Stepwise changes to a nanobody against an S24 family peptidase

The target is an S24 family peptidase from Faecalicoccus pleomorphus, possibly shown here as a single domain.

Target sequence: MKRIRTPELNIKLGEKPTDYFMLPKALCDENKTYFAFTASGDGMALENIRSGDIVIFEETDKIENGDIGCFRFKDNQMACKKYFYDEENKLHILEFCDLKQKPIIVKEKEKFQVLGKLAFVFNRKN

Starting nanobody: QVQLQESGGGLVQAGGSLRLSCAASGSISSFGSLGWYRQAPGKQRELVAVIVDDGIGYADSVKGRFTISRDNAKNTVYLQMDSLRPEDTAVYYCNAATADEGEEEYWGQGTQVTVSS

In silico complex, binder last:
């Protein structure tokens, strides 16, 4: 198995952050780098990503409409959301997949960085 | 040295079901991952389903139709395949990997699954 890093996105009281996740080598492309984290909340529940699931991203700056990505934007905010680019209005649209929350809008002139693209999800629990 | 042997493949009509088994020559309880992969002619091997510790992952193309499971007492990994489609036609491989970084990974020889329309 291959060790991949888990960035410290959230520190909960009484919990240690996990420094790495062991990913099966059969899932790895040797020419790519990966990172993982534990999903928090149910904002991506319609994509079958729930709180406690392990989410694996390929490090890349390439993202297409409908992809799930991990982003850094504006004043160093981070989110993992479904991505769309609105060509007419020149907007990066970061959508929650829960039918509840409004999308995060990032104007083209604002700071916006793609950190990675969803590669794999490990669902915990039945 | 662990050996993996797949069984349960065969010819089935679309909409049918098959259950694949992967028998290990040793204990599977200590492996960090246990999984099923497939390779169709002219395509690269792709993930079907995998267990990593207590997490389960599926390829999008099989979600809701395939179920991976394990029986540690029998040292066996299963793949239940329901609602089979012609696109599921491939050689199916069992894979196991130890939890340690950079460590041993074992593959079965594969079992053919053919889904006719």

Residues are numbered sequentially along each chain. Every structure and every outcome below was computed, not measured, so real experiments could turn out differently.

In the starting model, the nanobody sat across a largely greasy surface of the target. Its framework residues Tyr37, Leu47 and Trp107 lay against the target's Ala26, Leu27 and Phe120. In CDR2, Val50 and Val52 reached the target's Phe21, Pro24, Phe120 and Phe122, Asp54 formed a salt bridge with the target's Arg124, and Ile56 paired backbone to backbone with its Asn123. Ser33 in CDR1 touched the target's Met1 and Pro24, while Glu101 in CDR3 held its Arg3 through a salt bridge. Each step below was compared with the running best, which at first was this starting design.

The first step was E103S, in CDR3. The variant was predicted to show binding on par with the running best, so Glu103 stayed. Glu103 had only grazed the target's Met1 and Lys25; in the model, Ser103 made a side-chain hydrogen bond to the backbone of Met1, while Glu101 lost its packing on the target's Arg3. That gain and loss may have roughly cancelled.

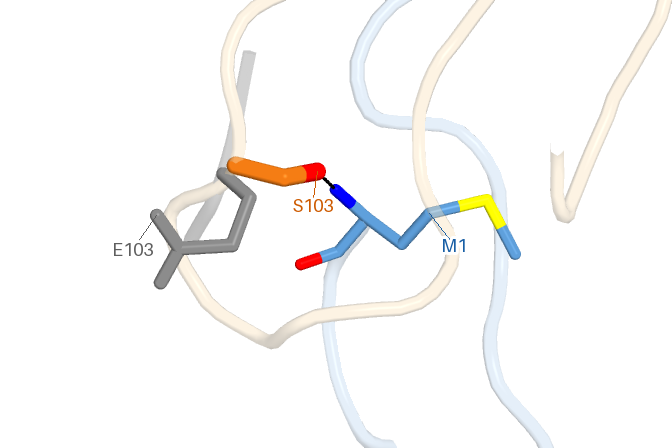
E103S beside the target's Met1, with the old side chain in gray, the new one in orange and the target in blue. In every panel, a dashed line is a polar contact in that particular model; the text goes by what most predictions agree on, which may be fewer bonds.

The next step combined S33P in CDR1, Y58F in CDR2 and A99S in CDR3. With all three swapped in, the binder ended up a weaker one by prediction, and none was kept. Ser33 had rested on the target's Met1 and Pro24, Tyr58 had brushed its Phe120, and Ala99 had brushed its Met1 and Met22. The model gave no trustworthy placement for the new side chains, so the contacts cannot say which swap did the harm.

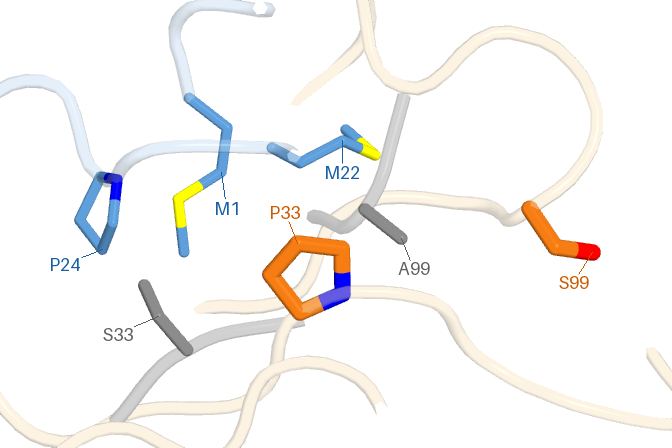
S33P and A99S near the target's Met1, Met22 and Pro24.

E105Y, in CDR3, was tried alone. It was evaluated for its effect on binding to the target, and the predicted call was unfavorable; Glu105 stayed. Glu105 had lain lightly against the target's Lys25 and Ala26, and Tyr105 could not be placed reliably. One plausible reason is the loss of a negative charge near the positive Lys25.

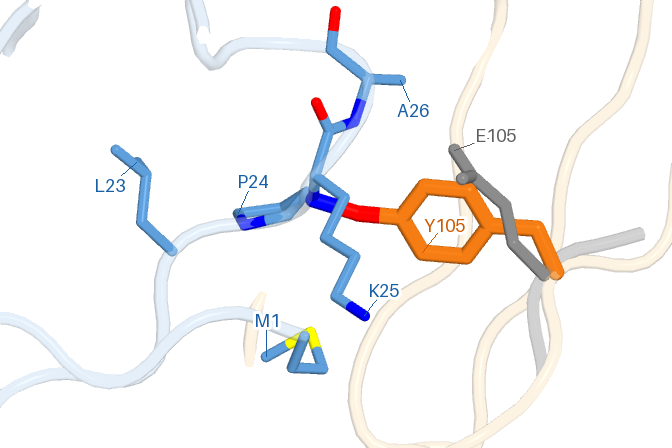
E105Y near the target's Met1, Leu23, Pro24, Lys25 and Ala26.

Then came G32N in CDR1 with I56Q and Y58R in CDR2. Per the model, binding relative to the running best moved neither up nor down, and the three swaps were set aside. Asn32 packed on the target's Met1, which Gly32 had only grazed. Gln56 kept the backbone pairing with the target's Asn123, as might be expected when the bond does not involve the side chain. Arg58 found no lasting partner, and Glu101 lost its hold on the target's Arg3, though Ala99 gained packing on Met22.

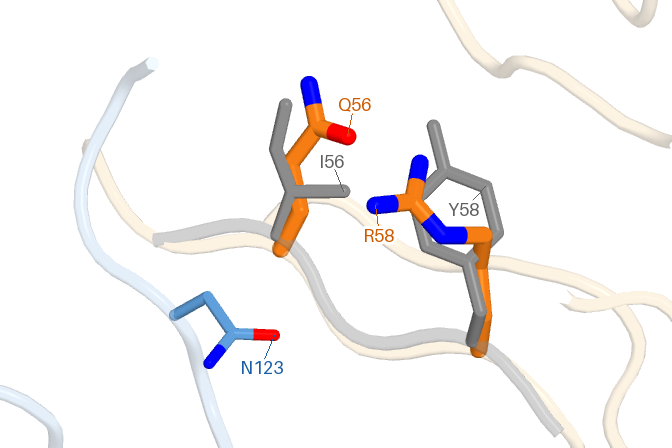
I56Q and Y58R near the target's Asn123.

Positions 32 and 56 were changed again in G32H and I56P, joined by A99L in CDR3. Against the target, this variant was predicted to perform far worse than the running best, and it was dropped. Ile56 had paired through its backbone with the target's Asn123, while Gly32 and Ala99 had made only light contacts with Met1 and, for Ala99, Met22. None of the new residues had a dependable position. Proline lacks the backbone N-H of other residues, which may have hurt the pairing at 56, but the three swaps cannot be separated.

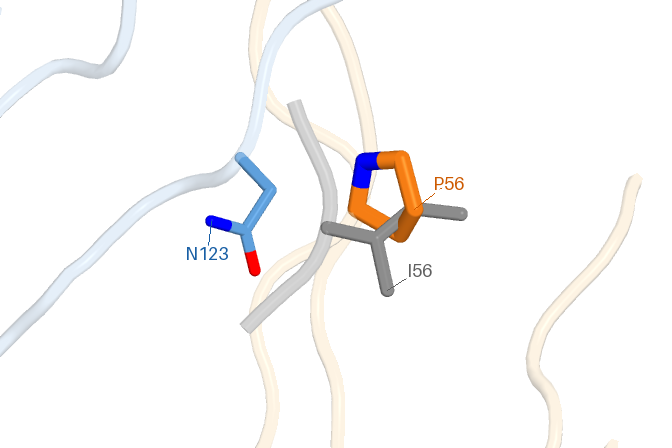
I56P near the target's Asn123.

The next step changed CDR3 at three places: N95F, T98Q and G102N. The variant was predicted to show weaker binding than the running best, and the old residues stayed. Phe95 shifted a faint contact from the target's Ala26 to its Pro24, Gln98 still only skimmed Met1, and Asn102 paired backbone to backbone with Met1, where Gly102 had no lasting contact. Tyr37 and Glu105 also gained hydrogen bonds to the target's backbone, at Ala26 and Lys25. These contacts look like improvements, so they do not explain the result.

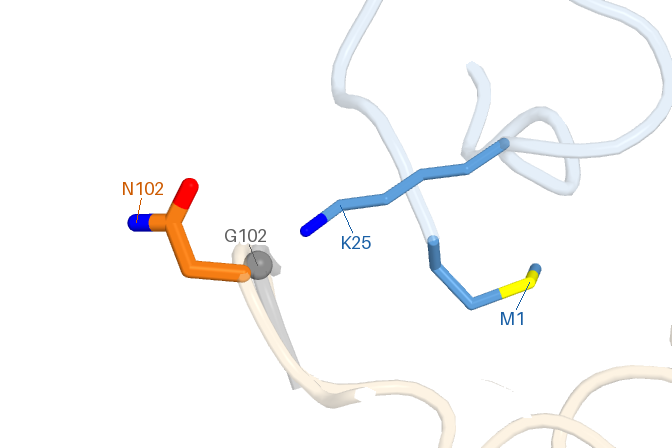
G102N near the target's Met1 and Lys25.

G32F and S33T in CDR1 were then combined with E105Y in CDR3. With these swapped in, the binder ended up far weaker by prediction, and none was carried forward. Gly32 had skimmed the target's Met1, Ser33 had packed on Met1 and Pro24, and Glu105 had lain near Lys25 and Ala26. The replacements had no reliable placement. E105Y had already looked unfavorable alone, but the share owed to each CDR1 swap is unknown.

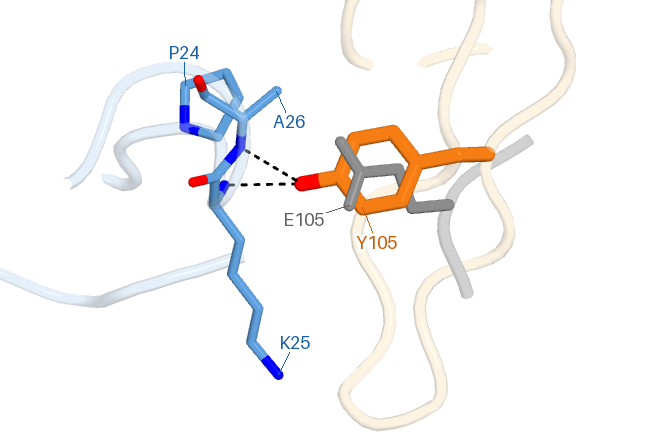
E105Y near the target's Pro24, Lys25 and Ala26.

E101K reversed a charge in CDR3. It was evaluated for its effect on binding to the target, and the predicted call was unfavorable, so Glu101 stayed. Glu101 had packed on the target's Arg3 and bridged to it; Lys101 kept no lasting contact, and Ser33 lost its packing on the target's Pro24. Placing a positive side chain near a positive arginine probably cost binding.

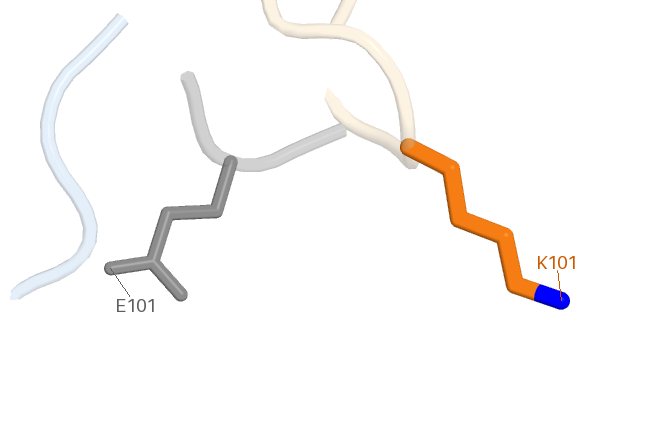
E101K, with the old binder laid onto the new pose; no target residue is close enough to be drawn.

D54E, in CDR2, kept the charge and lengthened the side chain. Per the model, binding relative to the running best moved upward, and Glu54 was carried forward. Asp54 had bridged to the target's Arg124; Glu54 instead packed on the target's Phe21 and Ile54, while the binder's Ile56 gained packing on Lys125. The longer side chain may simply offer more surface to these hydrophobic neighbors.

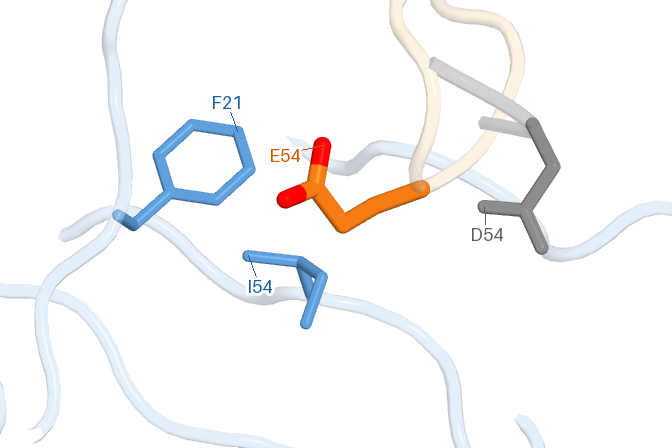
D54E near the target's Phe21 and Ile54, with the old binder laid onto the new pose.

A97W put a large aromatic residue in CDR3. Against the target, the variant was predicted to perform far worse than the running best, and Ala97 stayed. Ala97 had only skimmed the target's Met1, and Trp97 had no dependable position. Its bulk may have been too much for a place that held a small side chain.

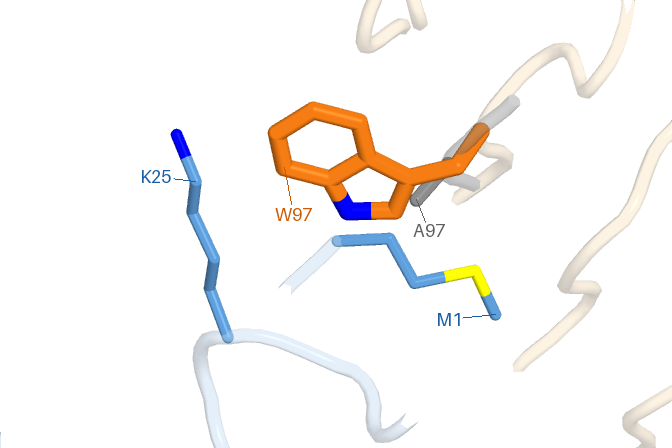
A97W near the target's Met1 and Lys25.

A99T was tried alone, also in CDR3. The variant was predicted to show weaker binding than the running best, and Ala99 stayed. Thr99 did pack on the target's Met22, where Ala99 had been a light touch. Around it, however, Ser33 lost the target's Pro24, Glu54 lost Ile54 and Glu101 lost Arg3. The larger side chain may have disturbed its surroundings.

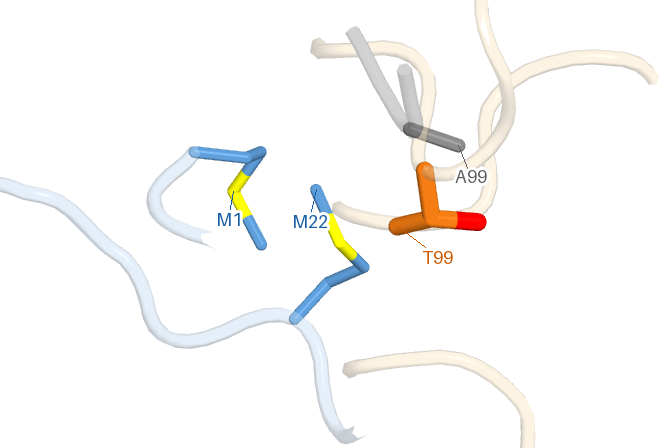
A99T near the target's Met1 and Met22.

The next step joined S30R in CDR1 with E54D and G55F in CDR2, so position 54 returned to its original aspartate. With these swapped in, the binder ended up stronger by prediction, and all three were carried forward. Arg30, like Ser30, had no lasting target contact. Asp54 gave up Glu54's packing on the target's Phe21 and Ile54 but paired backbone to backbone with Lys125. Phe55 packed on the target's Ile54, Phe122, Asn123 and Arg124, three of which Gly55 had only brushed. The added aromatic surface is a likely contributor, though this step alone does not isolate it.

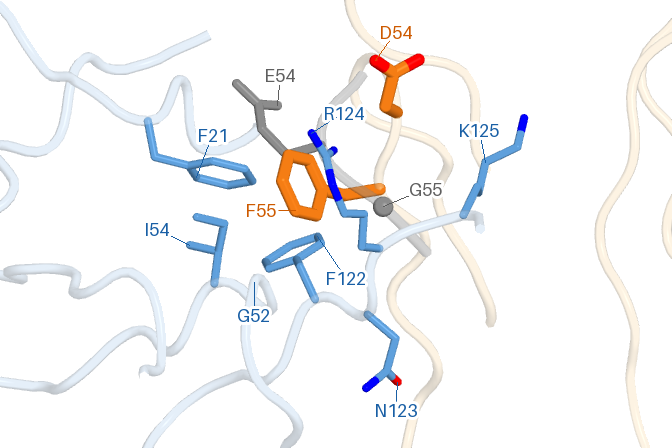
G55F and E54D near the target's Phe21, Gly52, Ile54, Phe122, Asn123, Arg124 and Lys125.

E101F returned to the CDR3 residue facing Arg3. It was evaluated for its effect on binding to the target, and the predicted call was unfavorable; Glu101 stayed. Phe101 still packed on the target's Arg3 but lost Glu101's side-chain hydrogen bond to that residue's backbone, and Trp107 lost its packing on Ala26. As with lysine, the swap removed a negative charge beside Arg3, which may be the common cost.

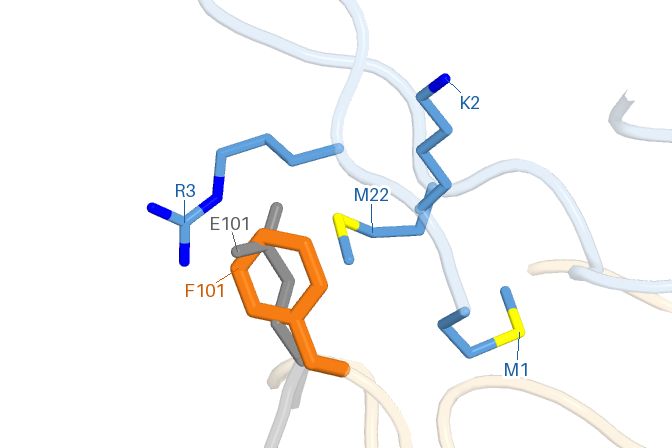
E101F near the target's Met1, Lys2, Arg3 and Met22.

F55P tested the new aromatic residue in CDR2. Per the model, binding relative to the running best moved downward, and Phe55 stayed. Pro55 kept only the packing on the target's Phe122. Contacts with Ile54, Asn123 and Arg124 went, as did Asp54's backbone pairing with Lys125 and Ile56's packing on it. Proline offers less surface than phenylalanine, which probably accounts for part of the loss.

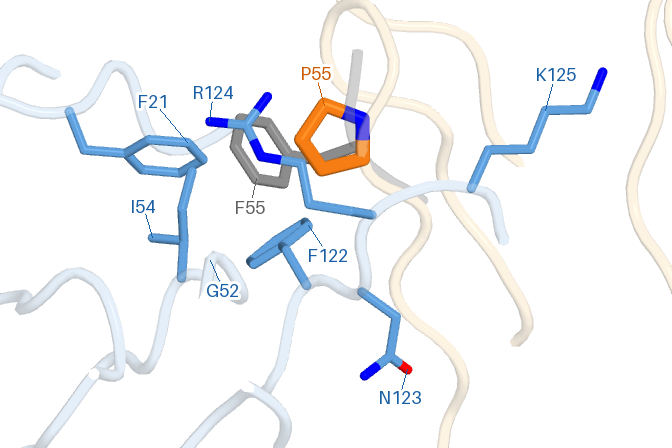
F55P near the target's Phe21, Gly52, Ile54, Phe122, Asn123, Arg124 and Lys125.

R30S undid the CDR1 swap by itself. Against the target, the variant was predicted to perform on par with the running best, so Arg30 stayed. Neither side chain had a lasting target contact, which fits a position of little consequence. Elsewhere, Glu103 gained a salt bridge with the target's Lys25 while Glu101 lost its hydrogen bond to Arg3.

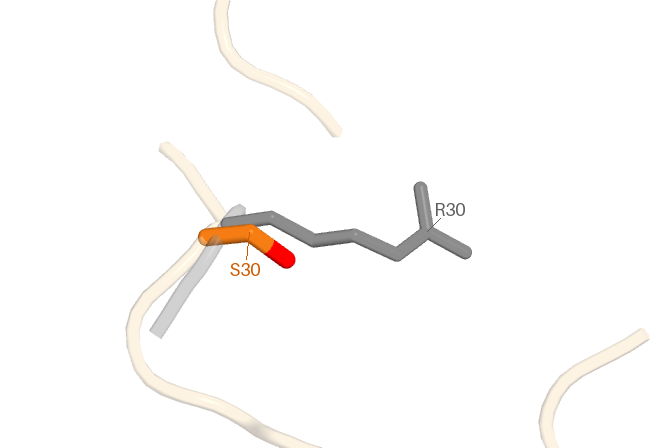
R30S; no target residue is close enough to be drawn.

G57F placed another aromatic residue in CDR2. The variant was predicted to show stronger binding than the running best, and Phe57 was carried forward. Gly57 had only brushed the target's Val121 and Phe122; Phe57 packed on Leu27, Phe120 and Phe122. Val50 also gained the target's Pro24 and Ala99 gained Met22, although Glu101's hydrogen bond to Arg3 and Trp107's packing on Ala26 were lost. A large hydrophobic side chain plausibly suits this greasy patch.

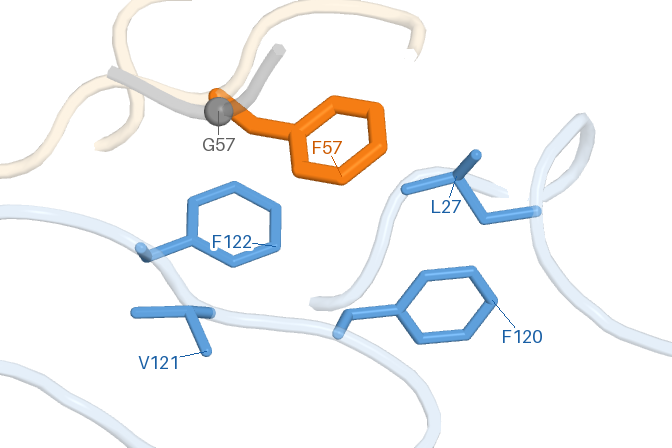
G57F near the target's Leu27, Phe120, Val121 and Phe122.

S33Y, F57N and E105L were then made together. With these swapped in, the binder ended up far weaker by prediction, and none was kept. Tyr33 packed on the target's Met1 and Pro24, where Ser33 had no lasting contact by then. Asn57 made a side-chain hydrogen bond to the backbone of Val121 and kept Phe122, but lost Leu27 and Phe120. Neither Glu105 nor Leu105 had a steady contact. Losing hydrophobic surface at 57 may have contributed, but the step does not isolate it.

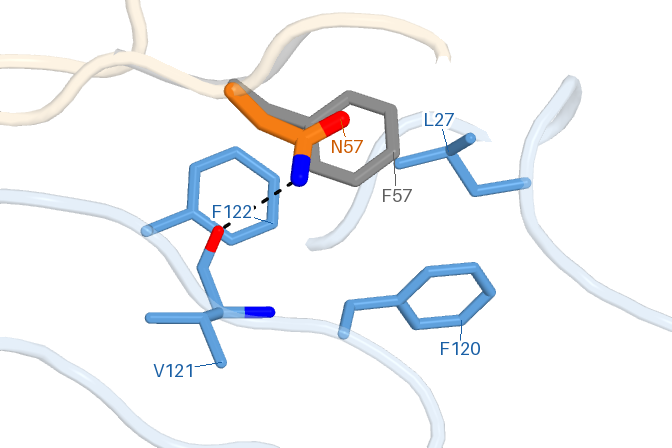
F57N near the target's Leu27, Phe120, Val121 and Phe122.

E103D shortened an acidic side chain in CDR3. It was evaluated for its effect on binding to the target, and the predicted call was neutral, so Glu103 stayed. Neither residue had a lasting target contact, and the charge was unchanged, so a small effect is unsurprising.

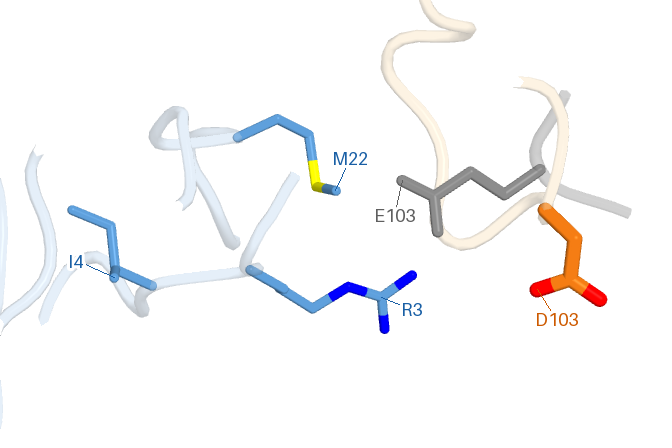
E103D near the target's Arg3, Ile4 and Met22.

The overall best was therefore the design reached with G57F. It differs from the start by S30R, G55F and G57F, and its predicted binding is far stronger than the start's, with moderate confidence in the modelled interface.

Final nanobody: QVQLQESGGGLVQAGGSLRLSCAASGSISRFGSLGWYRQAPGKQRELVAVIVDDFIFYADSVKGRFTISRDNAKNTVYLQMDSLRPEDTAVYYCNAATADEGEEEYWGQGTQVTVSS

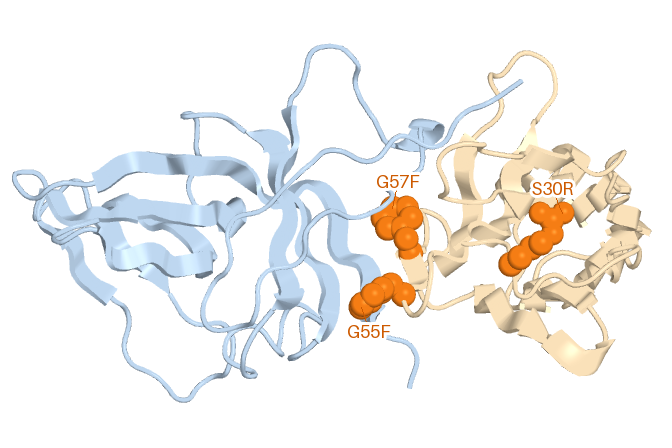
The whole final complex, with the target in pale blue, the binder in pale orange and the side chains that differ from the start as orange spheres.

What the predictions favor for this target is a CDR2 that covers its hydrophobic strands and the neighboring helix. Val50 and Val52 supply small greasy side chains against the target's Phe21, Pro24 and Phe122. Phenylalanine is favored at 57 over glycine, and at 55 over proline; its gain over glycine at 55 came alongside other swaps. Ile56 pairs through its backbone with the target's Asn123. Glutamine there was tolerated in a combination, while proline appeared in one that fared far worse. At 54 an acidic residue suits, but whether aspartate or glutamate is better beside Phe55 was not settled.

In CDR3, the predictions favor keeping glutamate at 101, near the target's Arg3, since both lysine and phenylalanine weakened binding. Glutamate is also the safer choice at 105, where tyrosine alone was unfavorable. Alanine is best left at 97 and 99: tryptophan at 97 and threonine at 99 each lowered predicted binding. Positions 30 and 103 seem free to vary among the residues tried. Changes at 32 and 33 were only tested in company, so their lessons remain open. Finally, the binder's Arg70 sits near the target's Lys125, a pairing of like charges that was never tested and might be worth relieving.